The target is the hydrogenase assembly chaperone HypC/HupF from Mobiluncus.

Target sequence: MCLGVPAEIVAFDEAESGRAKVSLSGVERMISTDLLMDEDVKIGDWVLVHVGFAMSKIDAAEAATTLDQIKKLGQFESELEQFKTTSAD

Starting nanobody, numbered sequentially along the chain: QVQLVESGGGLVQAGGSLRLSCAASGSSFSKLIAGWYRQAPGKQRELVAAISPGGPTNYADSVKGRFTISRDNAKNTVYLQMNSLKPGDTAVYYCNLSTVSVRDMREYWGQGTQVTVSS

Predicted structure:
């Protein structure tokens, strides 16, 4: 089951387009935004992150709801570990 | 429906190399995220590497610089080149394909191939 982990965009990679720095629970990681290249993604936007790729934009209320559901399904530790131990490139 | 068949696993000495292959059946391979996961006995399955349809890749910190994921869309195949293998890389390795849209989230798993790295 792949739901993605909500994270907030905190910076863009000035050297390479298609990459952004995101934050969840104080953890920051570089992820690829190549799947959202037709979207107008900005600092402060929330995205669902799966295997190092931003999958969709969501708002903060959706992010909170999604995080709750991941915890209820028992998948939070798995998704958070992936987020903490992988990075784009 | 997509079916995945992994191959290339086996027994290898530390420092050695293996190349895993995953052949996919079905017409959607080129539009999917492809990845490799591994699971050692008594541990949770963990992501090793992923590659998007457009080419960008993502790796576990523990394998960066040693493993390379690649894909051949003409052959519907994803590969994992594993170099400088360590006993800690011993696991069953699983191929995974997943959709790129949260509105149509589907994923497919292979049956796994054993990799054993002897010290």
């Amino acid at each position: 089951m792949c739901l993605g982990v909500p994270a907030e965009i905190v910076a863009f990679d000035e050297a390479e387009s298609g990459r952004a720095k995101v934050s969840l629970s104080g953890v920051e990681r570089m992820i690829s935004t190549d799947l959202l290249m037709d979207e107008d993604v900005k600092i402060g936007d929330w995205v669902l992150v799966h295997v190092g790729f931003a999958m969709s934009k969501i708002d903060a209320a959706e992010a909170a709801t999604t995080l709750d559901q991941i915890k209820k399904l028992g998948q939070f530790e798995s998704e958070l570990e992936q987020f903490k131990t992988t990075s784009a490139d | 429906q997509v079916q995945l068949v992994e191959s290339g696993g086996g027994l290898v000495q530390a420092g050695g190399s293996l190349r895993l292959s995953c052949a996919a059946s079905g017409s959607s391979f080129s539009k999917l995220i492809a990845g490799w996961y591994r699971q050692a006995p008594g541990k949770q399955r963990e992501l090793v590497a992923a590659i998007s349809p457009g080419g960008p890749t993502n790796y576990a910190d523990s394998v960066k610089g040693r493993f390379t994921i690649s894909r051949d869309n003409a052959k519907n195949t994803v590969y994992l080149q594993m170099n400088s293998l360590k006993p800690g890389d011993t696991a069953v390795y699983y191929c995974n394909l997943s959709t790129v849209s949260v509105r149509d989230m589907r994923e497919y798993w292979g049956q796994g191939t054993q990799v054993t790295v002897s010290s």

Every structure and outcome here is a computed prediction, and none rests on a binding measurement.

## Trial 1: Position 59

What does arginine in place of Tyr59 do in the nanobody's CDR2 loop?

Result: The design ranks higher than the start. Tyrosine only grazes the target's tail, from Thr85 to Asp89. Arginine forms a salt bridge with target Asp89 and a backbone hydrogen bond with Ser87, while binder Thr57 gains a hydrogen bond to Asp89. Pairing a positive side chain with this acidic chain end plausibly explains the gain. The variant becomes the reference, the best design so far and the base for further swaps.

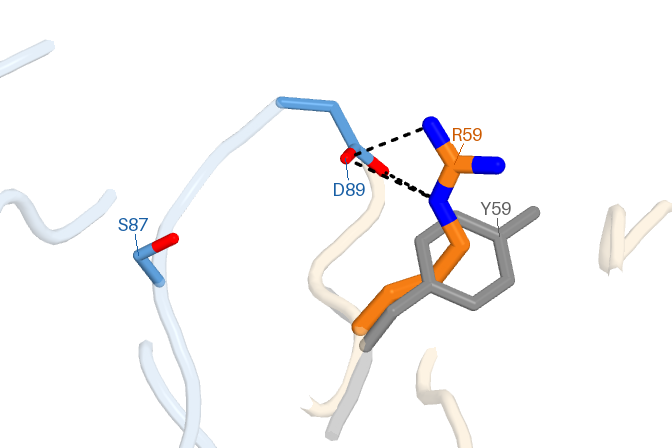
Arginine (orange) in place of Tyr59 (gray), with target Ser87 and Asp89 (blue). Throughout, dashed lines are the polar contacts of just the one model drawn; the text goes by what most predictions agree on, which may be fewer bonds.

## Trial 2: Positions 56, 59, 98 and 101

What happens with threonine in place of Pro56 and phenylalanine in place of Arg59 in CDR2, plus threonine in place of Ser98 and phenylalanine in place of Ser101 in CDR3?

Result: A predicted loss, so the reference stays. Thr56 adds a hydrogen bond to target Asp34, but uncharged Phe59 gives up the salt bridge to Asp89 and the backbone bond to Ser87. The CDR3 positions make little contact before or after. Position 59 is a likely culprit, though the swaps cannot be separated.

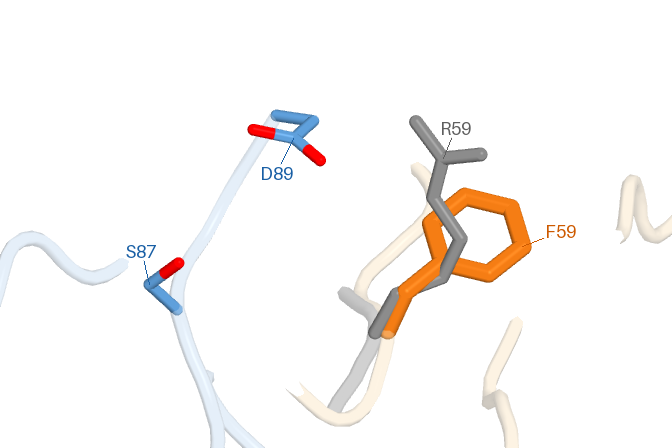
Phenylalanine in place of Arg59, with target Ser87 and Asp89.

## Trial 3: Positions 51, 52, 56 and 107

How does the binder fare with methionine in place of Ile51, isoleucine in place of Ser52, tyrosine in place of Pro56 and threonine in place of Glu107?

Result: It ranks far lower and is dropped. No reliable binding arrangement emerges, leaving only the old contacts as clues. Ser52 hydrogen-bonds to target Asp34 and rests against Phe53, Pro56 lies against Asp34, and Glu107 in CDR3 touches Cys2. Isoleucine cannot supply serine's hydrogen bond, and larger side chains may crowd this part of CDR2.

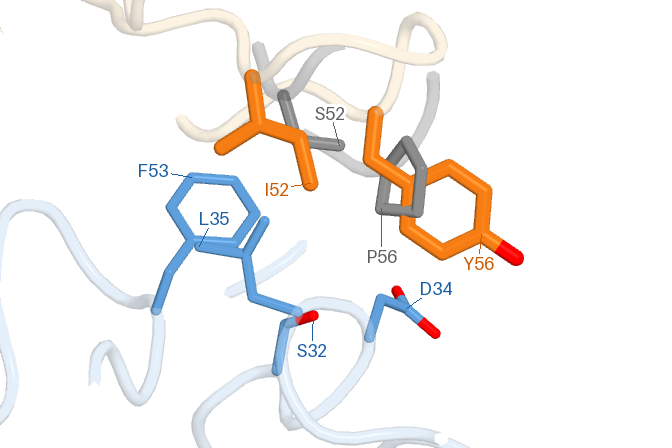
Isoleucine in place of Ser52 and tyrosine in place of Pro56, with target Ser32, Asp34, Leu35 and Phe53.

## Trial 4: Position 100

What is the effect of phenylalanine in place of Val100 in CDR3?

Result: The swap is predicted to be damaging and is not kept. Valine sits against target Leu35, a natural hydrophobic partner. The ring leaves that contact and merely brushes Met55, while binder Ile33 loses its own contact with Met55. A compact side chain seems to fit better.

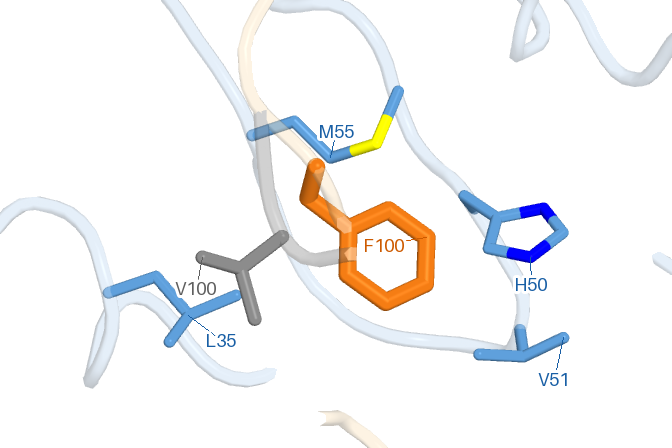
Phenylalanine in place of Val100, with target Leu35, His50, Val51 and Met55.

## Trial 5: Positions 52, 54, 59 and 100

What follows from asparagine in place of Ser52, arginine in place of Gly54, tyrosine in place of Arg59 and threonine in place of Val100?

Result: A large predicted loss leaves the reference unchanged. The model cannot place this binder with confidence. The swaps alter the residues that meet target Asp34, Phe53, Asp89 and Leu35 all at once, so none can be singled out, although tyrosine undoes the gain of trial 1.

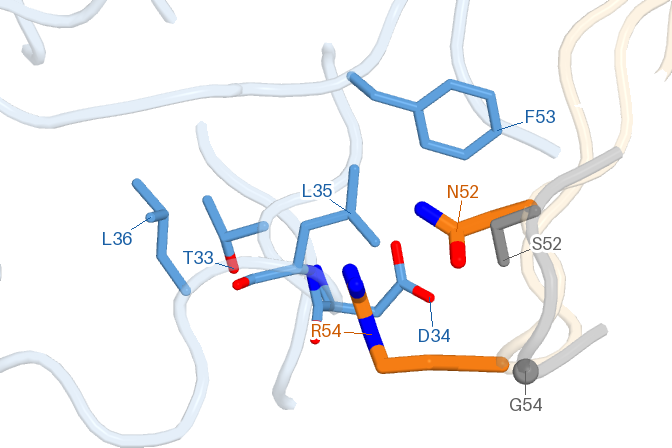
Arginine in place of Gly54 and asparagine in place of Ser52, laid onto the earlier design's pose, with target Asp34, Leu35 and Phe53.

## Trial 6: Position 54

What does arginine in place of Gly54 do alone?

Result: It is predicted to be tolerated, ranking about level, and is not adopted. Glycine hardly reaches target Asp34, whereas arginine lies against Asp34 and Met37 without forming a salt bridge. CDR2 appears to have room here, but the extra contact brings no clear benefit.

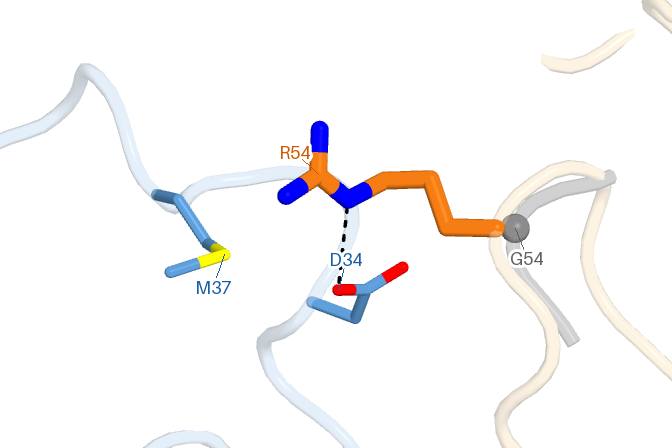
Arginine in place of Gly54, with target Asp34 and Met37.

## Trial 7: Position 57

How does asparagine in place of Thr57 affect CDR2?

Result: The variant ranks lower and is set aside. Threonine holds target Asp89 through both a backbone pairing and further hydrogen bonding. Asparagine, though also polar, keeps neither. Threonine's branched side chain favors an extended backbone, which may help it line up with the target's tail.

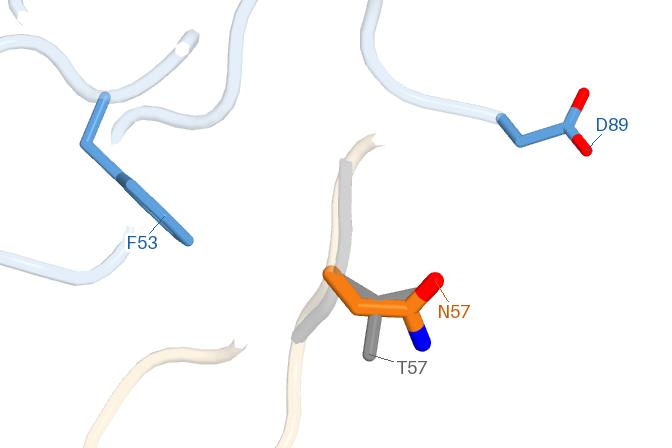
Asparagine in place of Thr57, with target Phe53 and Asp89.

## Trial 8: Position 53

What about isoleucine in place of Pro53 in CDR2?

Result: This is a predicted gain, and the variant becomes the reference. Proline scarcely reaches target Leu35, while isoleucine nestles against it. Binder Ala50 also gains contact with target Phe53, and binder Asn58 shifts partners. Covering more of the hydrophobic Leu35 is the likely benefit.

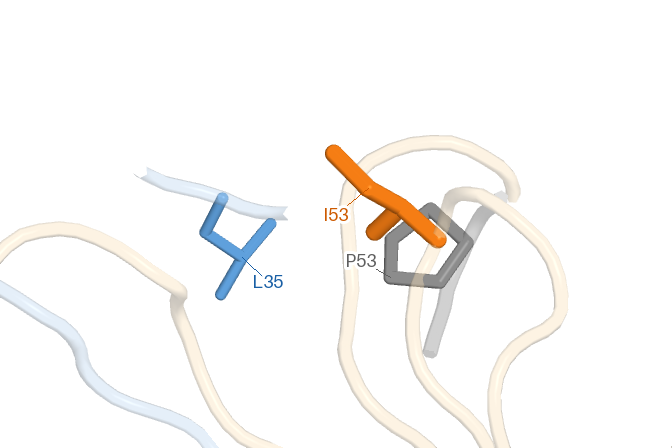
Isoleucine in place of Pro53, with target Leu35.

## Trial 9: Position 100

With Ile53 present, how does phenylalanine in place of Val100 fare?

Result: It ranks lower, and valine stays. This time the ring settles against target His50 and Met55, but it again abandons Leu35. The new contacts apparently do not make up for the one valine provides.

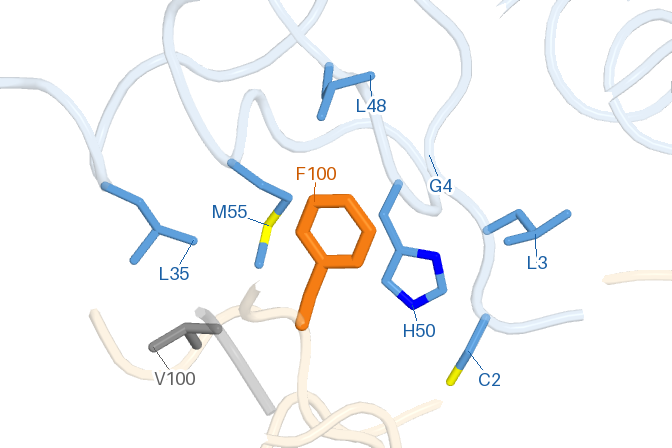
Phenylalanine in place of Val100, with target residues including Leu35, Leu48, His50 and Met55.

## Trial 10: Positions 52, 59, 100 and 103

What comes of threonine in place of Ser52, tyrosine in place of Arg59, threonine in place of Val100 and lysine in place of Arg103?

Result: The set is predicted to be very damaging and is discarded. Thr52 and Thr100 preserve the contacts with target Phe53 and Leu35, and position 103 has no stable contact either way. The visible change is at target Asp89, which loses its salt bridge and a hydrogen bond from binder Thr57. That points to Tyr59, though a polar threonine beside Leu35 could also contribute.

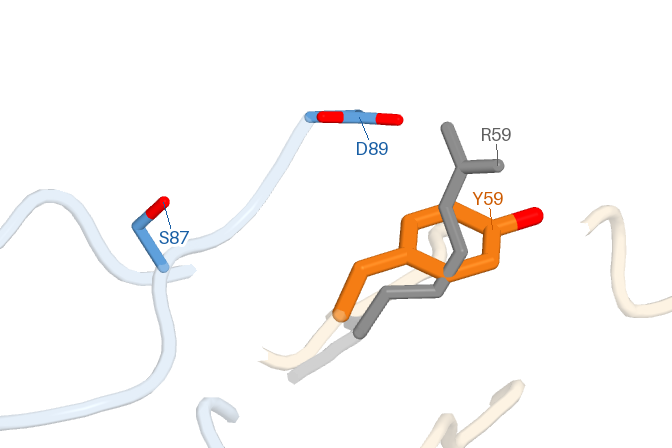
Tyrosine in place of Arg59, with target Ser87 and Asp89.

## Trial 11: Position 33

What changes with leucine in place of Ile33 in CDR1?

Result: A predicted loss, so isoleucine remains. Both isomers touch target Phe53 and Met55. With leucine, however, binder Ala50 loses target Phe53, Asn58 loses target Val51, and Ser98 loses its hydrogen bond to target His50. Moving the side chain's branch point seems to disturb the surrounding fit.

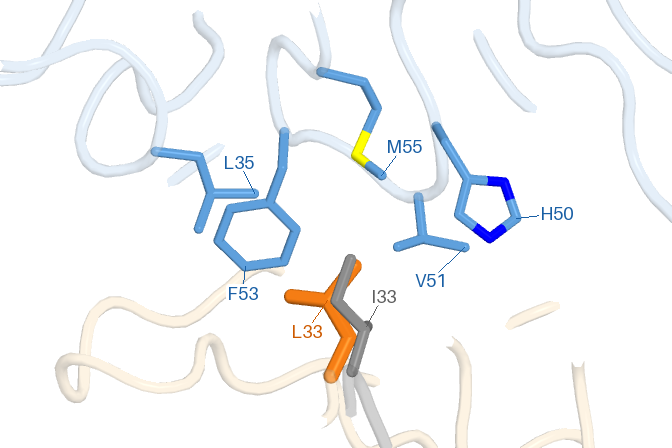
Leucine in place of Ile33, with target His50, Val51, Phe53 and Met55.

## Trial 12: Position 106

Does lysine in place of Arg106 in CDR3 make a difference?

Result: The ranking is essentially unchanged, and the reference stands. Neither residue makes lasting contact with the target, and both are positively charged, so little effect would be expected.

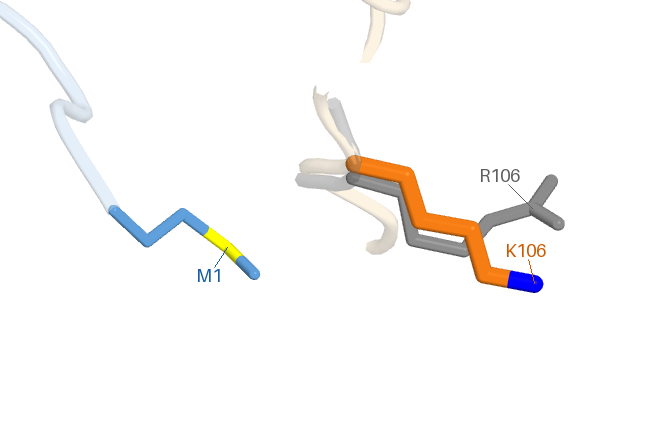
Lysine in place of Arg106, with target Met1.

## Trial 13: Positions 54, 58, 102 and 105

What happens with arginine in place of Gly54 and isoleucine in place of Asn58 in CDR2, plus proline in place of Val102 and arginine in place of Met105 in CDR3?

Result: The combination is predicted to be advantageous, and all four swaps enter the reference. Asn58 hydrogen-bonds to target Thr86 and to the backbone of Val51, Ser87 and Ala88. Isoleucine trades those bonds for packing against Gly52, Phe53, Ser87 and Ala88. Arg105 meets target Met1 and Leu3 where methionine met Cys2 and Met55. Pro102 largely withdraws from target Leu48 and Met55, and Arg54 only skims Asp34 and Met37.

Hydrogen bonds at an interface must repay the cost of shedding water, so a well-fitted nonpolar residue at 58 could be the better bargain. Still, no swap can take the credit alone.

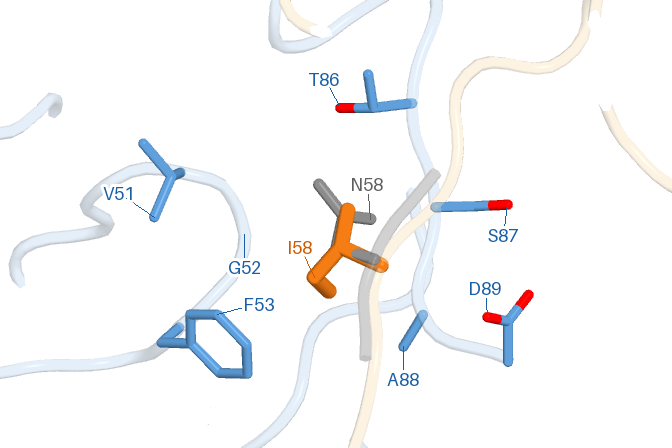
Isoleucine in place of Asn58, with target Val51, Gly52, Phe53 and Thr86 through Asp89.

## Trial 14: Positions 53, 58, 59 and 100

How does the design respond to proline in place of Ile53, asparagine in place of Ile58, tyrosine in place of Arg59 and threonine in place of Val100?

Result: It ranks far lower and is not carried forward. Asn58 recovers its hydrogen bonds and Thr100 still touches target Leu35, but Pro53 retreats from Leu35 and Tyr59 loses Asp89. Reversing the gains of trials 1 and 8 probably accounts for much of the drop, leaving the separate role of position 58 unresolved.

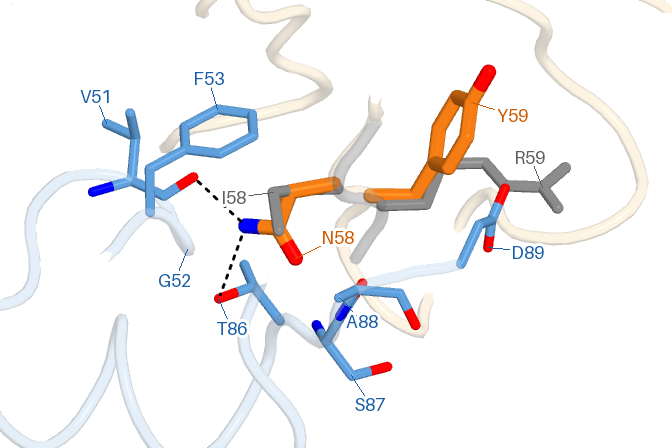
Asparagine in place of Ile58 and tyrosine in place of Arg59, with target Val51, Gly52, Phe53 and Thr86 through Asp89.

## Trial 15: Position 33

On the current reference, what does leucine in place of Ile33 do?

Result: The swap ranks lower and is left out. Leucine keeps target Phe53 but exchanges Met55 for Val51. As in trial 11, binder Ala50 parts from target Phe53 and Ser98 loses its bond to target His50, suggesting that isoleucine's shape supports its neighbors.

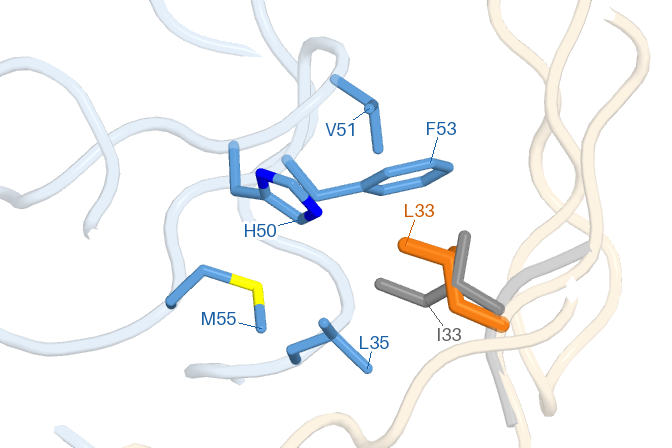
Leucine in place of Ile33, with target His50, Val51, Phe53 and Met55.

## Trial 16: Position 33

And what about methionine in place of Ile33?

Result: The predicted loss is large, and Ile33 stays. Methionine touches more of the target, adding Val51 to Phe53 and Met55. Yet binder Ala50 loses both Val51 and Phe53, and the bond from binder Ser98 to target His50 disappears. The longer, flexible side chain may hold the nearby surfaces apart.

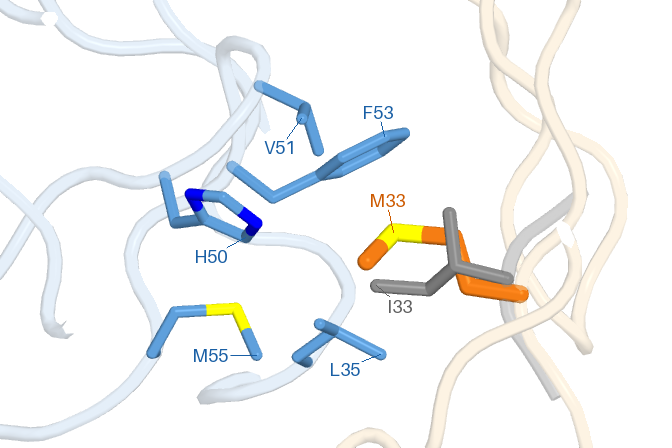
Methionine in place of Ile33, with target His50, Val51, Phe53 and Met55.

## Trial 17: Position 59

What does tyrosine in place of Arg59 do by itself?

Result: It is predicted to be strongly damaging, so arginine is retained. Tyrosine keeps the backbone bond to target Ser87 and still lies against Asp89. What goes is the salt bridge, along with a hydrogen bond from binder Thr57 to Asp89. This single swap is the clearest evidence that touching Asp89 is not enough and that the opposing charge probably matters.

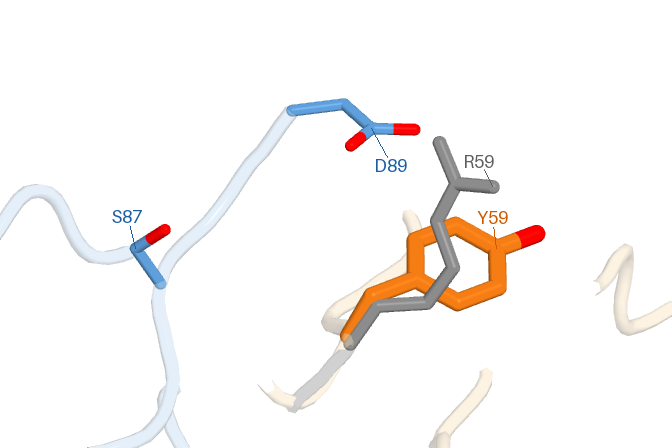
Tyrosine in place of Arg59, with target Ser87 and Asp89.

## What this target wants

The best design is the one from trial 13. It carries Ile53, Arg54, Ile58, Arg59, Pro102 and Arg105, ranks far higher than the start, and has a confidently predicted interface.

Final sequence: QVQLVESGGGLVQAGGSLRLSCAASGSSFSKLIAGWYRQAPGKQRELVAAISIRGPTIRADSVKGRFTISRDNAKNTVYLQMNSLKPGDTAVYYCNLSTVSPRDRREYWGQGTQVTVSS

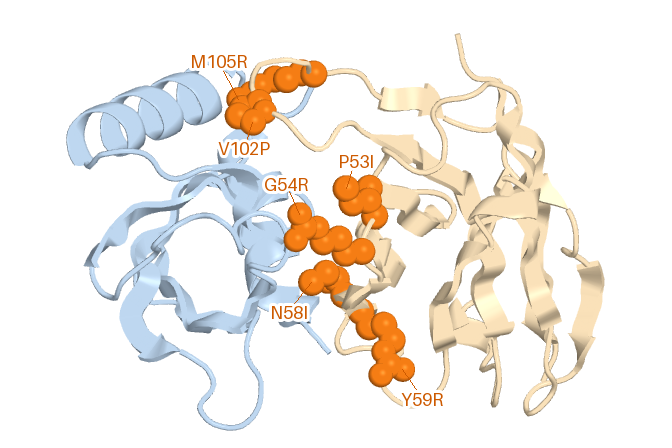
The whole final complex, with the target in pale blue, the binder in pale orange and the side chains that differ from the start as orange spheres.

At the target's tail, the predictions favor backbone pairing combined with complementary charge. Binder Thr57, Arg59 and Asp61 pair with target Asp89, Ser87 and Thr85, and Arg59 adds its salt bridge to Asp89. Aromatic residues at 59 and asparagine at 57 are best avoided.

On the hydrophobic face, they favor compact, branched side chains: binder Ile33 against target Phe53 and Met55, and binder Ile53 and Val100 against target Leu35. Leucine or methionine at 33 and phenylalanine at 100 rank lower, even when they make new contacts.

Binder Ile58 beside target Phe53, and Arg105 beside target Met1 and Leu3, are supported only as part of a group. Ser52, which hydrogen-bonds to target Asp34, is prudent to keep, although it is never swapped alone. Binder positions 54 and 106 appear more forgiving.